# Changes to a minibinder against UPF0102 protein EYP17_01920

The target was the bacterial UPF0102 protein EYP17_01920.

Target sequence: MKRTERGKFGEDVAVRWLEGKGIKILAKNFKVRGGEVDLVAQEGDVLAFVEVKTGRPWAFGPPESWVTPRKRKHLVRAARSYLAKNPWDGEVRFDVLAVEVRGDEVHVRHLRDAFRPE

Starting binder: QDAAAAAAENDGGQEYYVFSKESLVEFYLLRIARAAGKNPAEARRLLRRFLRFLEEFEESRREARRRRRRRRRQ

The predicted pose of the binder on its target:
């Protein structure tokens, strides 16, 4: 499976998971110069910027390693651009949603508040 | 079918859930059917993605079986 198709599969699963939780998807693949976020979602009073990771069991490292410092910068840049166009008075959060195929199952881990911008 | 999601909420802000292949098949089929009436090109794209999704499960199973066979030969 090509890399872009695996990314699209992961996004599809992530959307299914979030919508099943009643979380509203506001944007997909939001991109700006030097920044990108896979999903922008609203969970009650929280606006979540979600990075979707896909992989095999061996890509299943510790949660703190799921987003590199470089990727964090890109996520924050995208979030700032999104907020400039879409003001939000509530909380903002950065999440990771890991999607992994194991046999006949797809395992999903949703890590809320994976990092804080600093 | 969110019982696993409730269990995952006990992991200190990390939720864990397992979708069966069949539940995701249903998800894709409903999206394809919805698109077919309005946007046949989108339905075809979704169908291709669905078929690739099924191949991913088959490859994952073959990899697991190969790993077990190699360990048994030790």
């Amino acid at each position: 499976m090509k890399r872009t198709e695996r990314g699209k599969f992961g996004e599809d699963v992530a959307v299914r998971w979030l919508e099943g939780k009643g979380i509203k998807i506001l944007a997909k693949n939001f991109k700006v110069r030097g920044g990108e976020v896979d999903l922008v979602a609203q969970e009650g009073d929280v606006l979540a910027f979600v990075e979707v990771k896909t992989g095999r069991p061996w890509a299943f490292g510790p949660p703190e390693s799921w987003v590199t410092p470089r990727k964090r910068k890109h996520l924050v840049r995208a979030a700032r651009s999104y907020l400039a166009k879409n003001p939000w008075d509530g909380e903002v959060r950065f999440d990771v949603l890991a999607v992994e195929v194991r046999g006949d199952e797809v395992h999903v881990r949703h890590l809320r508040d994976a990092f804080r911008p600093e | 079918q969110d019982a696993a999601a409730a269990a995952a909420e006990n992991d200190g802000g990390q939720e864990y859930y397992v979708f069966s292949k069949e539940s995701l098949v249903e998800f894709y089929l409903l999206r394809i059917a919805r698109a077919a009436g309005k946007n046949p090109a989108e339905a075809r794209r979704l169908l291709r993605r669905f078929l690739r999704f099924l191949e991913e499960f088959e490859e994952s199973r073959r990899e697991a079986r190969r790993r077990r066979r190699r360990r048994r030969r030790q």

Nothing was measured: all structures and effects on binding were computed.

## 1. Binder positions 19, 60 and 61

This design had aspartate in place of Phe19, isoleucine in place of Ser60 and tyrosine in place of Arg61. Phe19 had packed against the target's Val13, Arg16, Trp17 and Val108, Ser60 had hydrogen-bonded to its Gly103 backbone, and Arg61 had paired with its Asp104.

The sequence was predicted to bind far more loosely than the starting baseline. No reliable pose emerged, possibly because aspartate brought a charge into a largely hydrophobic site.

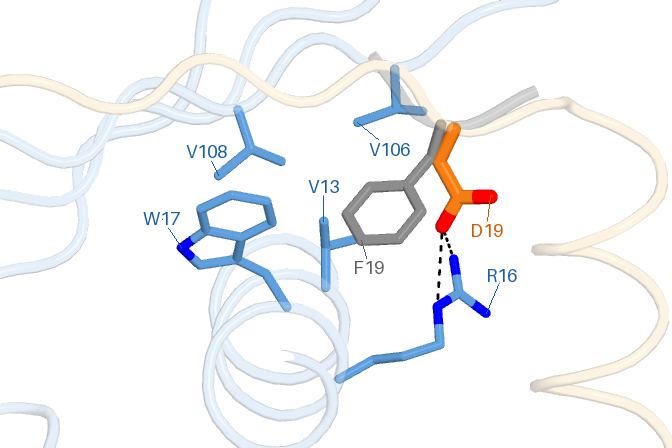
Aspartate in place of Phe19 (old side chain gray, new orange), with the target's Val13, Arg16, Trp17 and Val108 (blue). These views use one predicted model apiece and draw its polar contacts as dashes; the text follows the consensus of the predictions, so the two can differ.

## 2. Binder positions 18, 49 and 57

Histidine went in place of Val18, tryptophan in place of Arg49 and asparagine in place of Phe57. Val18 had touched the target's Glu105 and His107, Arg49 had formed a salt bridge with its Asp12, and Phe57 had covered its Val101 and Gly103 through Val106.

Incorporating these changes greatly reduced predicted affinity. The binder could not be placed reliably, and the lost salt bridge was one possible cause.

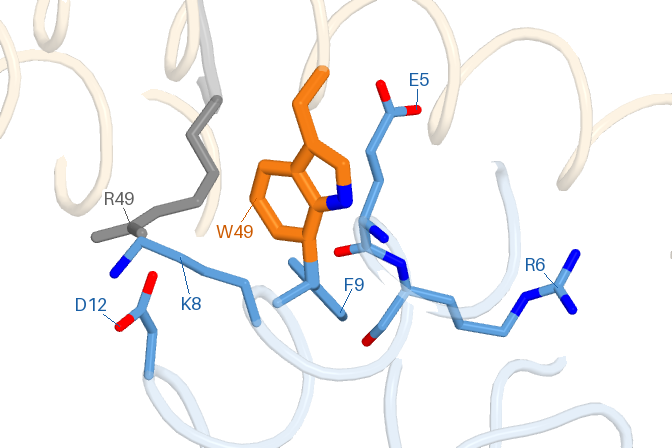
Tryptophan in place of Arg49, with the target's Lys8, Phe9 and Asp12.

## 3. Binder positions 15, 27 and 57

The changes were tyrosine in place of Glu15, alanine in place of Phe27 and tyrosine in place of Phe57. Glu15 had bridged the target's Lys21 and Arg112, Phe27 had rested on its Asp12 and Arg16, and Phe57 had lain around its Asp104 loop.

Predicted binding fell steeply. The pose was uncertain, though removing an acid from between two basic residues plausibly contributed.

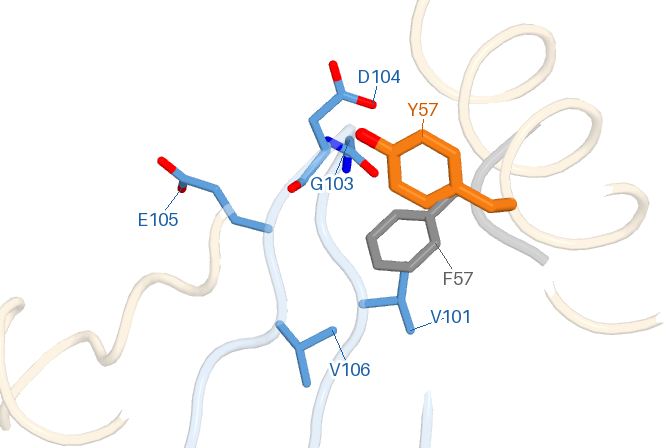
Tyrosine in place of Phe57, laid onto the earlier pose, with the target's Val101, Asp104 and Val106.

## 4. Binder positions 24 and 27

This design carried isoleucine in place of Leu24, which had touched the target's Val13 and Val106, and methionine in place of Phe27, which had touched its Asp12 and Arg16.

The sequence was predicted to bind more tightly and became the baseline. Ile24 retained only Val106, while Met27 kept both partners. Flexible methionine may have fitted better, but the contacts did not explain the gain.

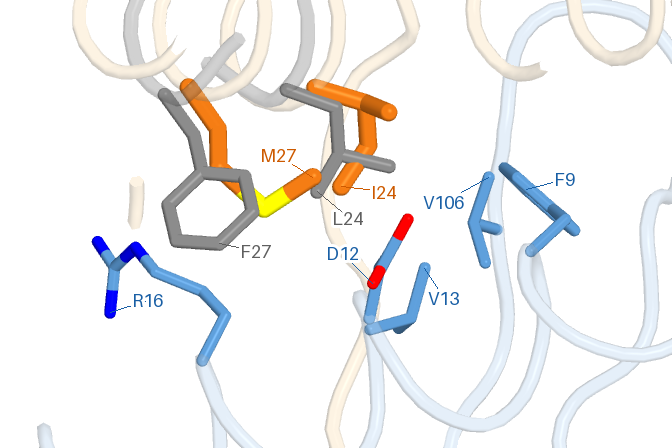
Isoleucine in place of Leu24 and methionine in place of Phe27, with the target's Asp12, Val13, Arg16 and Val106.

## 5. Binder positions 14 and 56

Arginine went in place of Gln14, which had packed against the target's Leu111, and aspartate in place of Glu56, which had grazed its Val101.

Incorporating the pair reduced predicted affinity, and the baseline stood. Arg14 still touched Leu111, and Asp56 gained a salt bridge with the target's Arg6. Positive charge near the target's Arg109 may have outweighed that gain.

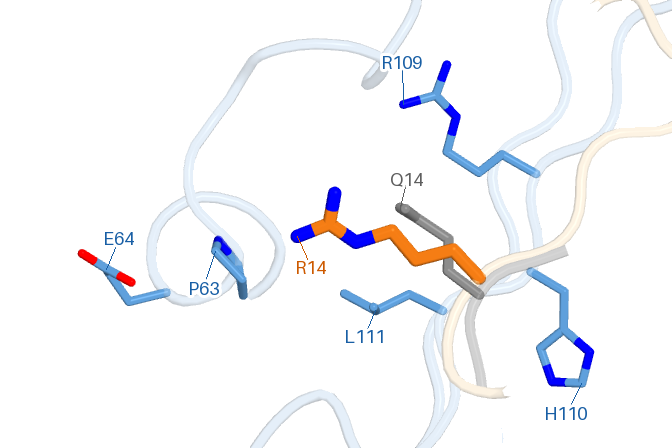
Arginine in place of Gln14, with the target's Arg109 and Leu111.

## 6. Binder positions 52 and 57

The changes were phenylalanine in place of Arg52, which had lain against the target's like-charged Arg6, and arginine in place of Phe57, which had spanned its Asp104 loop.

Predicted binding rose, making this the baseline. Phe52 packed against the target's Glu5, Arg6 and Phe9, while Arg57 gave up some packing but formed a salt bridge with Asp104. Relieved repulsion and the new charge pair probably helped, although their effects were not separated.

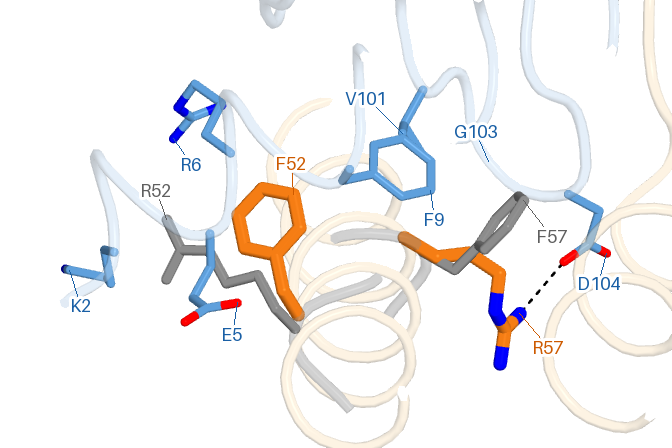
Phenylalanine in place of Arg52 and arginine in place of Phe57, with the target's Glu5, Arg6, Phe9 and Asp104.

## 7. Binder positions 16 and 31

This design had methionine in place of Tyr16 and glutamate in place of Arg31. Tyr16 had hydrogen-bonded to the target's His107 and touched its Arg109; Arg31 had paired with its Asp12.

The sequence was predicted to bind about as tightly as the baseline and was not kept. Met16 touched only Arg109, and Glu31 had no stable partner, suggesting that both polar contacts were dispensable.

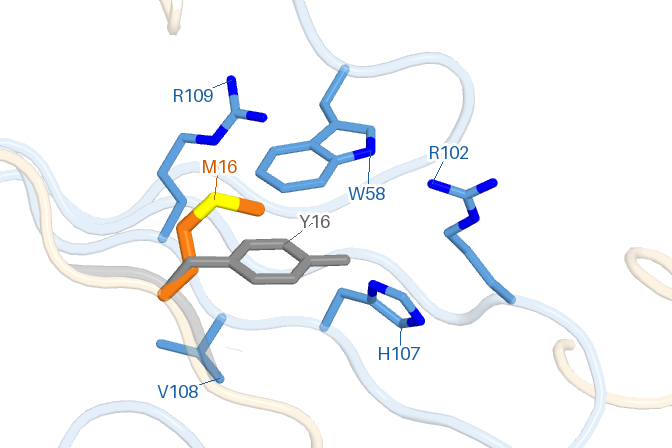
Methionine in place of Tyr16, with the target's His107 and Arg109.

## 8. Binder positions 12 and 17

Tryptophan went in place of Gly12, a loop residue grazing the target's Leu111, and leucine in place of Tyr17, a strand residue against its Trp17.

Incorporating them lowered predicted affinity, so both were dropped. Trp12 found no partner, and the binder's Gln14 lost hold of the target's Arg109. Leu17 kept the old contacts but perhaps suited the target's tryptophan less well than tyrosine had.

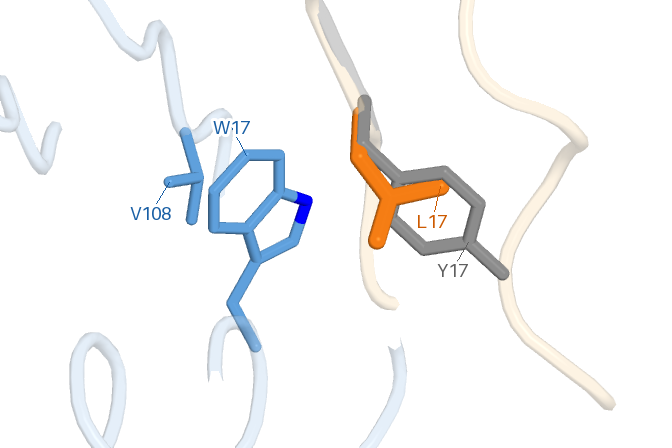
Leucine in place of the binder's Tyr17, with the target's Trp17 and Val108.

## 9. Binder positions 13 and 48

The changes were isoleucine in place of Gly13, which had shared a backbone hydrogen bond with the target's Arg112, and tyrosine in place of Arg48, which had paired with its Glu5.

Predicted binding stayed about level, and the baseline remained. Ile13 preserved the bond, which needed no particular side chain. Tyr48 only brushed Glu5, so that salt bridge apparently mattered little.

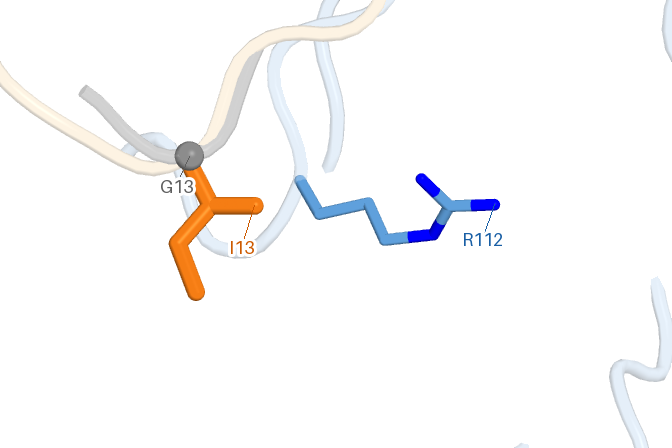
Isoleucine in place of Gly13, with the target's Arg112.

## 10. Binder positions 19 and 49

This design carried leucine in place of Phe19, which had sat among the target's Val13, Arg16, Trp17 and Val108, and tyrosine in place of Arg49, the partner of its Asp12.

The sequence was predicted to bind far more loosely and was set aside. Leu19 kept its backbone bond to the target's Val106 but lost the packing, suggesting that hydrophobicity without a ring was insufficient. Tyr49 touched the target's Glu5 and Lys8 but could not replace the salt bridge. Either loss could have dominated.

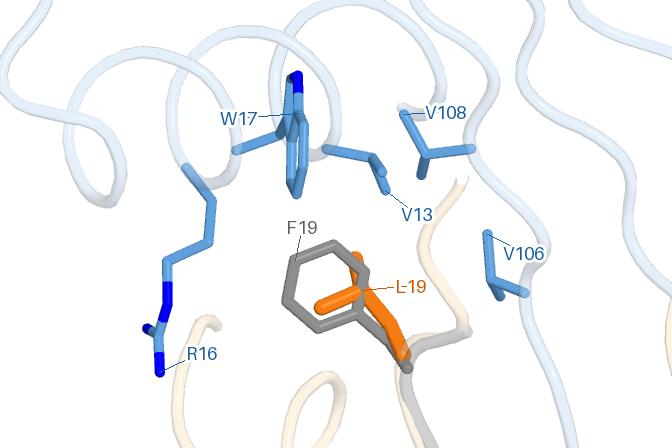
Leucine in place of Phe19, with the target's Val13, Arg16, Trp17 and Val108.

## 11. Binder positions 14 and 21

Alanine went in place of Gln14 and phenylalanine in place of the binder's Lys21. Gln14 had contacted the target's Arg109 and Leu111; Lys21 had packed against its Asp104 and bonded to that residue's backbone.

Incorporating both boosted predicted affinity, giving a new baseline. Ala14 touched only Leu111, and Phe21 kept the Asp104 contacts. The binder's Arg49 gained packing against the target's Asp12, but the contacts offered no clear explanation.

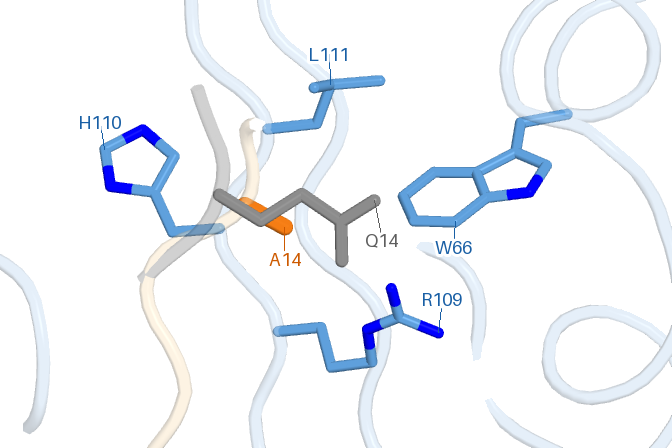
Alanine in place of Gln14, with the target's Arg109 and Leu111.

## 12. Binder positions 12 and 19

The changes were phenylalanine in place of Gly12, which had grazed the target's Pro63, and tyrosine in place of Phe19, which had occupied the site beside its Trp17.

Predicted binding hardly moved, and neither was retained. Phe12 packed against Pro63 without evident benefit. Tyr19 reproduced the old contacts, presumably because the ring was preserved.

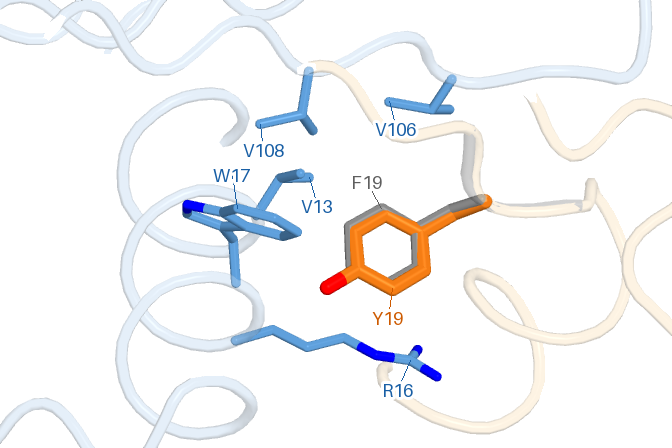
Tyrosine in place of Phe19, with the target's Val13, Arg16, Trp17 and Val108.

## 13. Binder positions 19 and 53

This design had tyrosine in place of Phe19, beside the target's Trp17, and alanine in place of Phe53, which had touched its Phe9, Val101 and Val106.

The sequence was predicted to bind with similar tightness, leaving the baseline unchanged. Tyr19 traded packing on Trp17 for a hydrogen bond to its backbone. Ala53 touched only Phe9, but the binder's Phe21 reached the target's Val106, perhaps compensating.

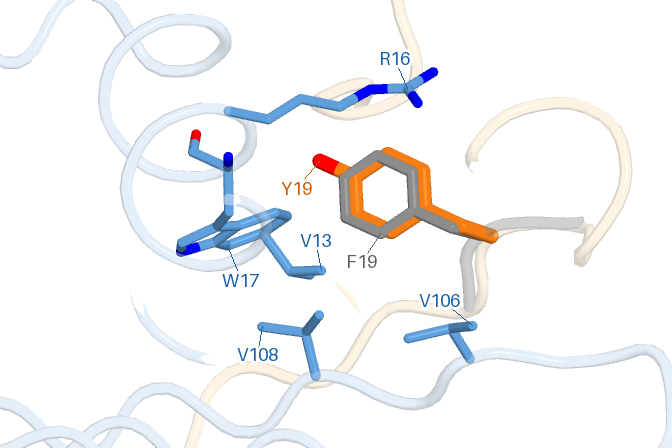
Tyrosine in place of Phe19, with the target's Val13, Arg16, Trp17 and Val106.

## 14. Binder positions 17, 25 and 63

Phenylalanine went in place of Tyr17, isoleucine in place of Val25 and aspartate in place of Glu63. Tyr17 had packed against the target's Trp17, Val25 had no lasting target contact, and Glu63 had paired with the target's Arg56.

Incorporating them reduced predicted affinity, and none was kept. Phe17 held the same contacts, and Ile25 made none. Asp63 lost the salt bridge, probably through shorter reach, which may have explained the decline.

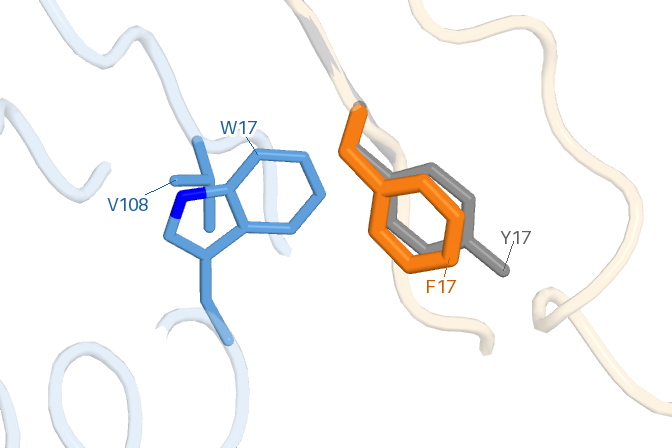
Phenylalanine in place of the binder's Tyr17, with the target's Trp17 and Val108.

## 15. Binder positions 19, 45 and 53

The changes were tyrosine in place of Phe19, serine in place of Arg45 and alanine in place of Phe53. Arg45 had no stable target partner; the two rings had packed as before, near the target's Trp17 and Phe9 respectively.

Predicted binding went up, and this became the baseline. Tyr19 both packed against Trp17 and bonded to its backbone, while the binder's Phe21 took over the target's Val101 and Val106 from position 53. Only Ser45 distinguished this sequence from design 13, so it appeared to tip the balance. It brushed the target's Lys8, which arginine may have repelled.

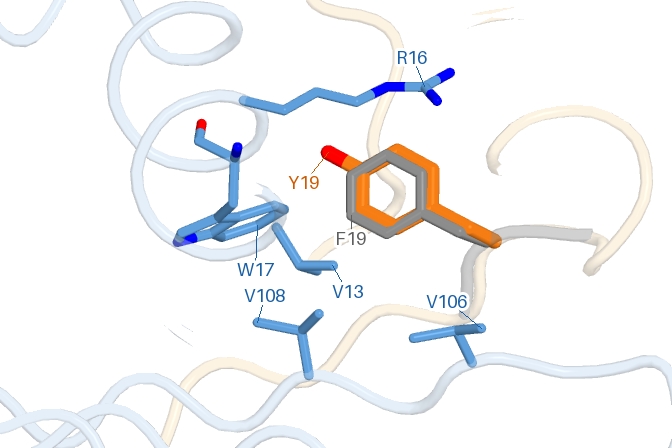
Tyrosine in place of Phe19, with the target's Val13, Arg16, Trp17 and Val108.

## 16. Binder positions 10 and 55

This design carried aspartate in place of Asn10 and arginine in place of Glu55, neither of which had steadily touched the target.

The sequence was predicted to bind about equally tightly, and the baseline stood. Both new residues also lacked target partners, which probably explained the tolerance.

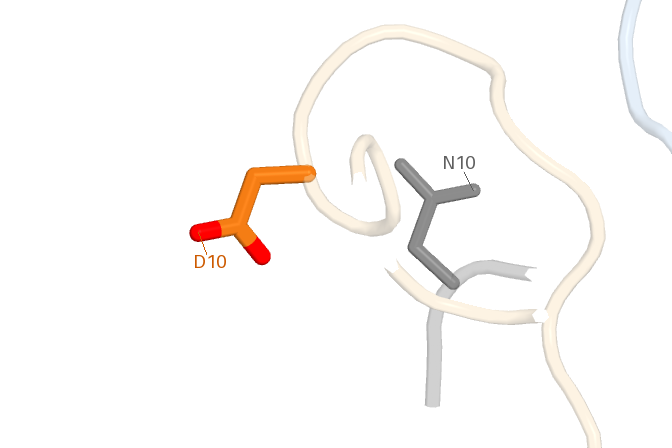
Aspartate in place of Asn10, with the old binder laid onto the new pose and no target residue near enough to draw.

## 17. Binder positions 15 and 49

Glutamine went in place of Glu15, which had bridged the target's Lys21 and Arg112, and tryptophan in place of Arg49, which had paired with its Asp12.

Incorporating these changes sharply reduced predicted affinity, and they were discarded. No dependable pose was found, plausibly because neither neutral side chain could sustain the salt bridges.

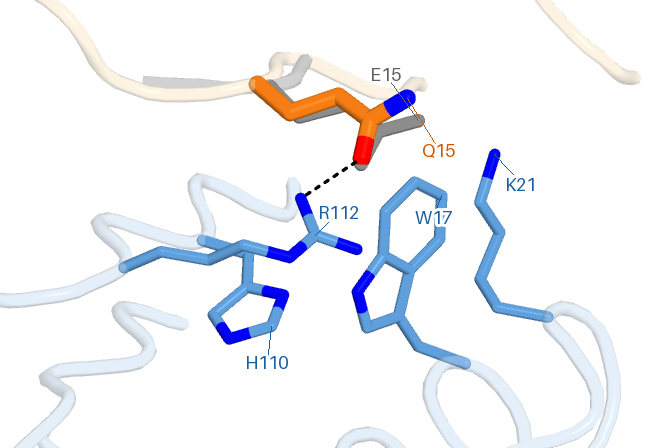
Glutamine in place of Glu15, with the target's Trp17, Lys21 and Arg112.

## Best design and target preferences

Design 15 was the best, with a confidently modelled interface and far stronger predicted binding than the start. It carried Ala14, Tyr19, Phe21, Ile24, Met27, Ser45, Phe52, Ala53 and Arg57.

Final binder: QDAAAAAAENDGGAEYYVYSFESIVEMYLLRIARAAGKNPAEARSLLRRFLFALEEREESRREARRRRRRRRRQ

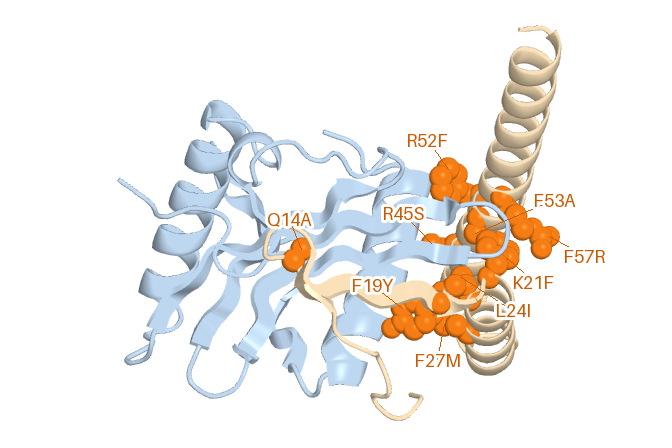
The final complex, with the target pale blue, the binder pale orange and changed side chains as orange spheres.

The predictions favored a binder strand paired with the target through backbone bonds at positions 15, 17 and 19. They favored glutamate at 15 for the target's Lys21 and Arg112, tyrosine at 17 against its Trp17, and phenylalanine or tyrosine at 19 among its Val13, Arg16, Trp17 and Val108.

On the binder's helices, they favored arginine at 49 for the target's Asp12, arginine at 57 for its Asp104, and phenylalanine at 52 over its Arg6 and Phe9. Hydrophobic residues at 21 and 24 covered the target's Val106, and methionine at 27 lay against its Arg16.

The predictions argued against arginine at binder positions 14, 45 and 52, near basic target residues, and against shortening Glu63. Every design that removed the ring at 19 or the charge at 15 or 49 had far weaker predicted binding, although each carried other changes too.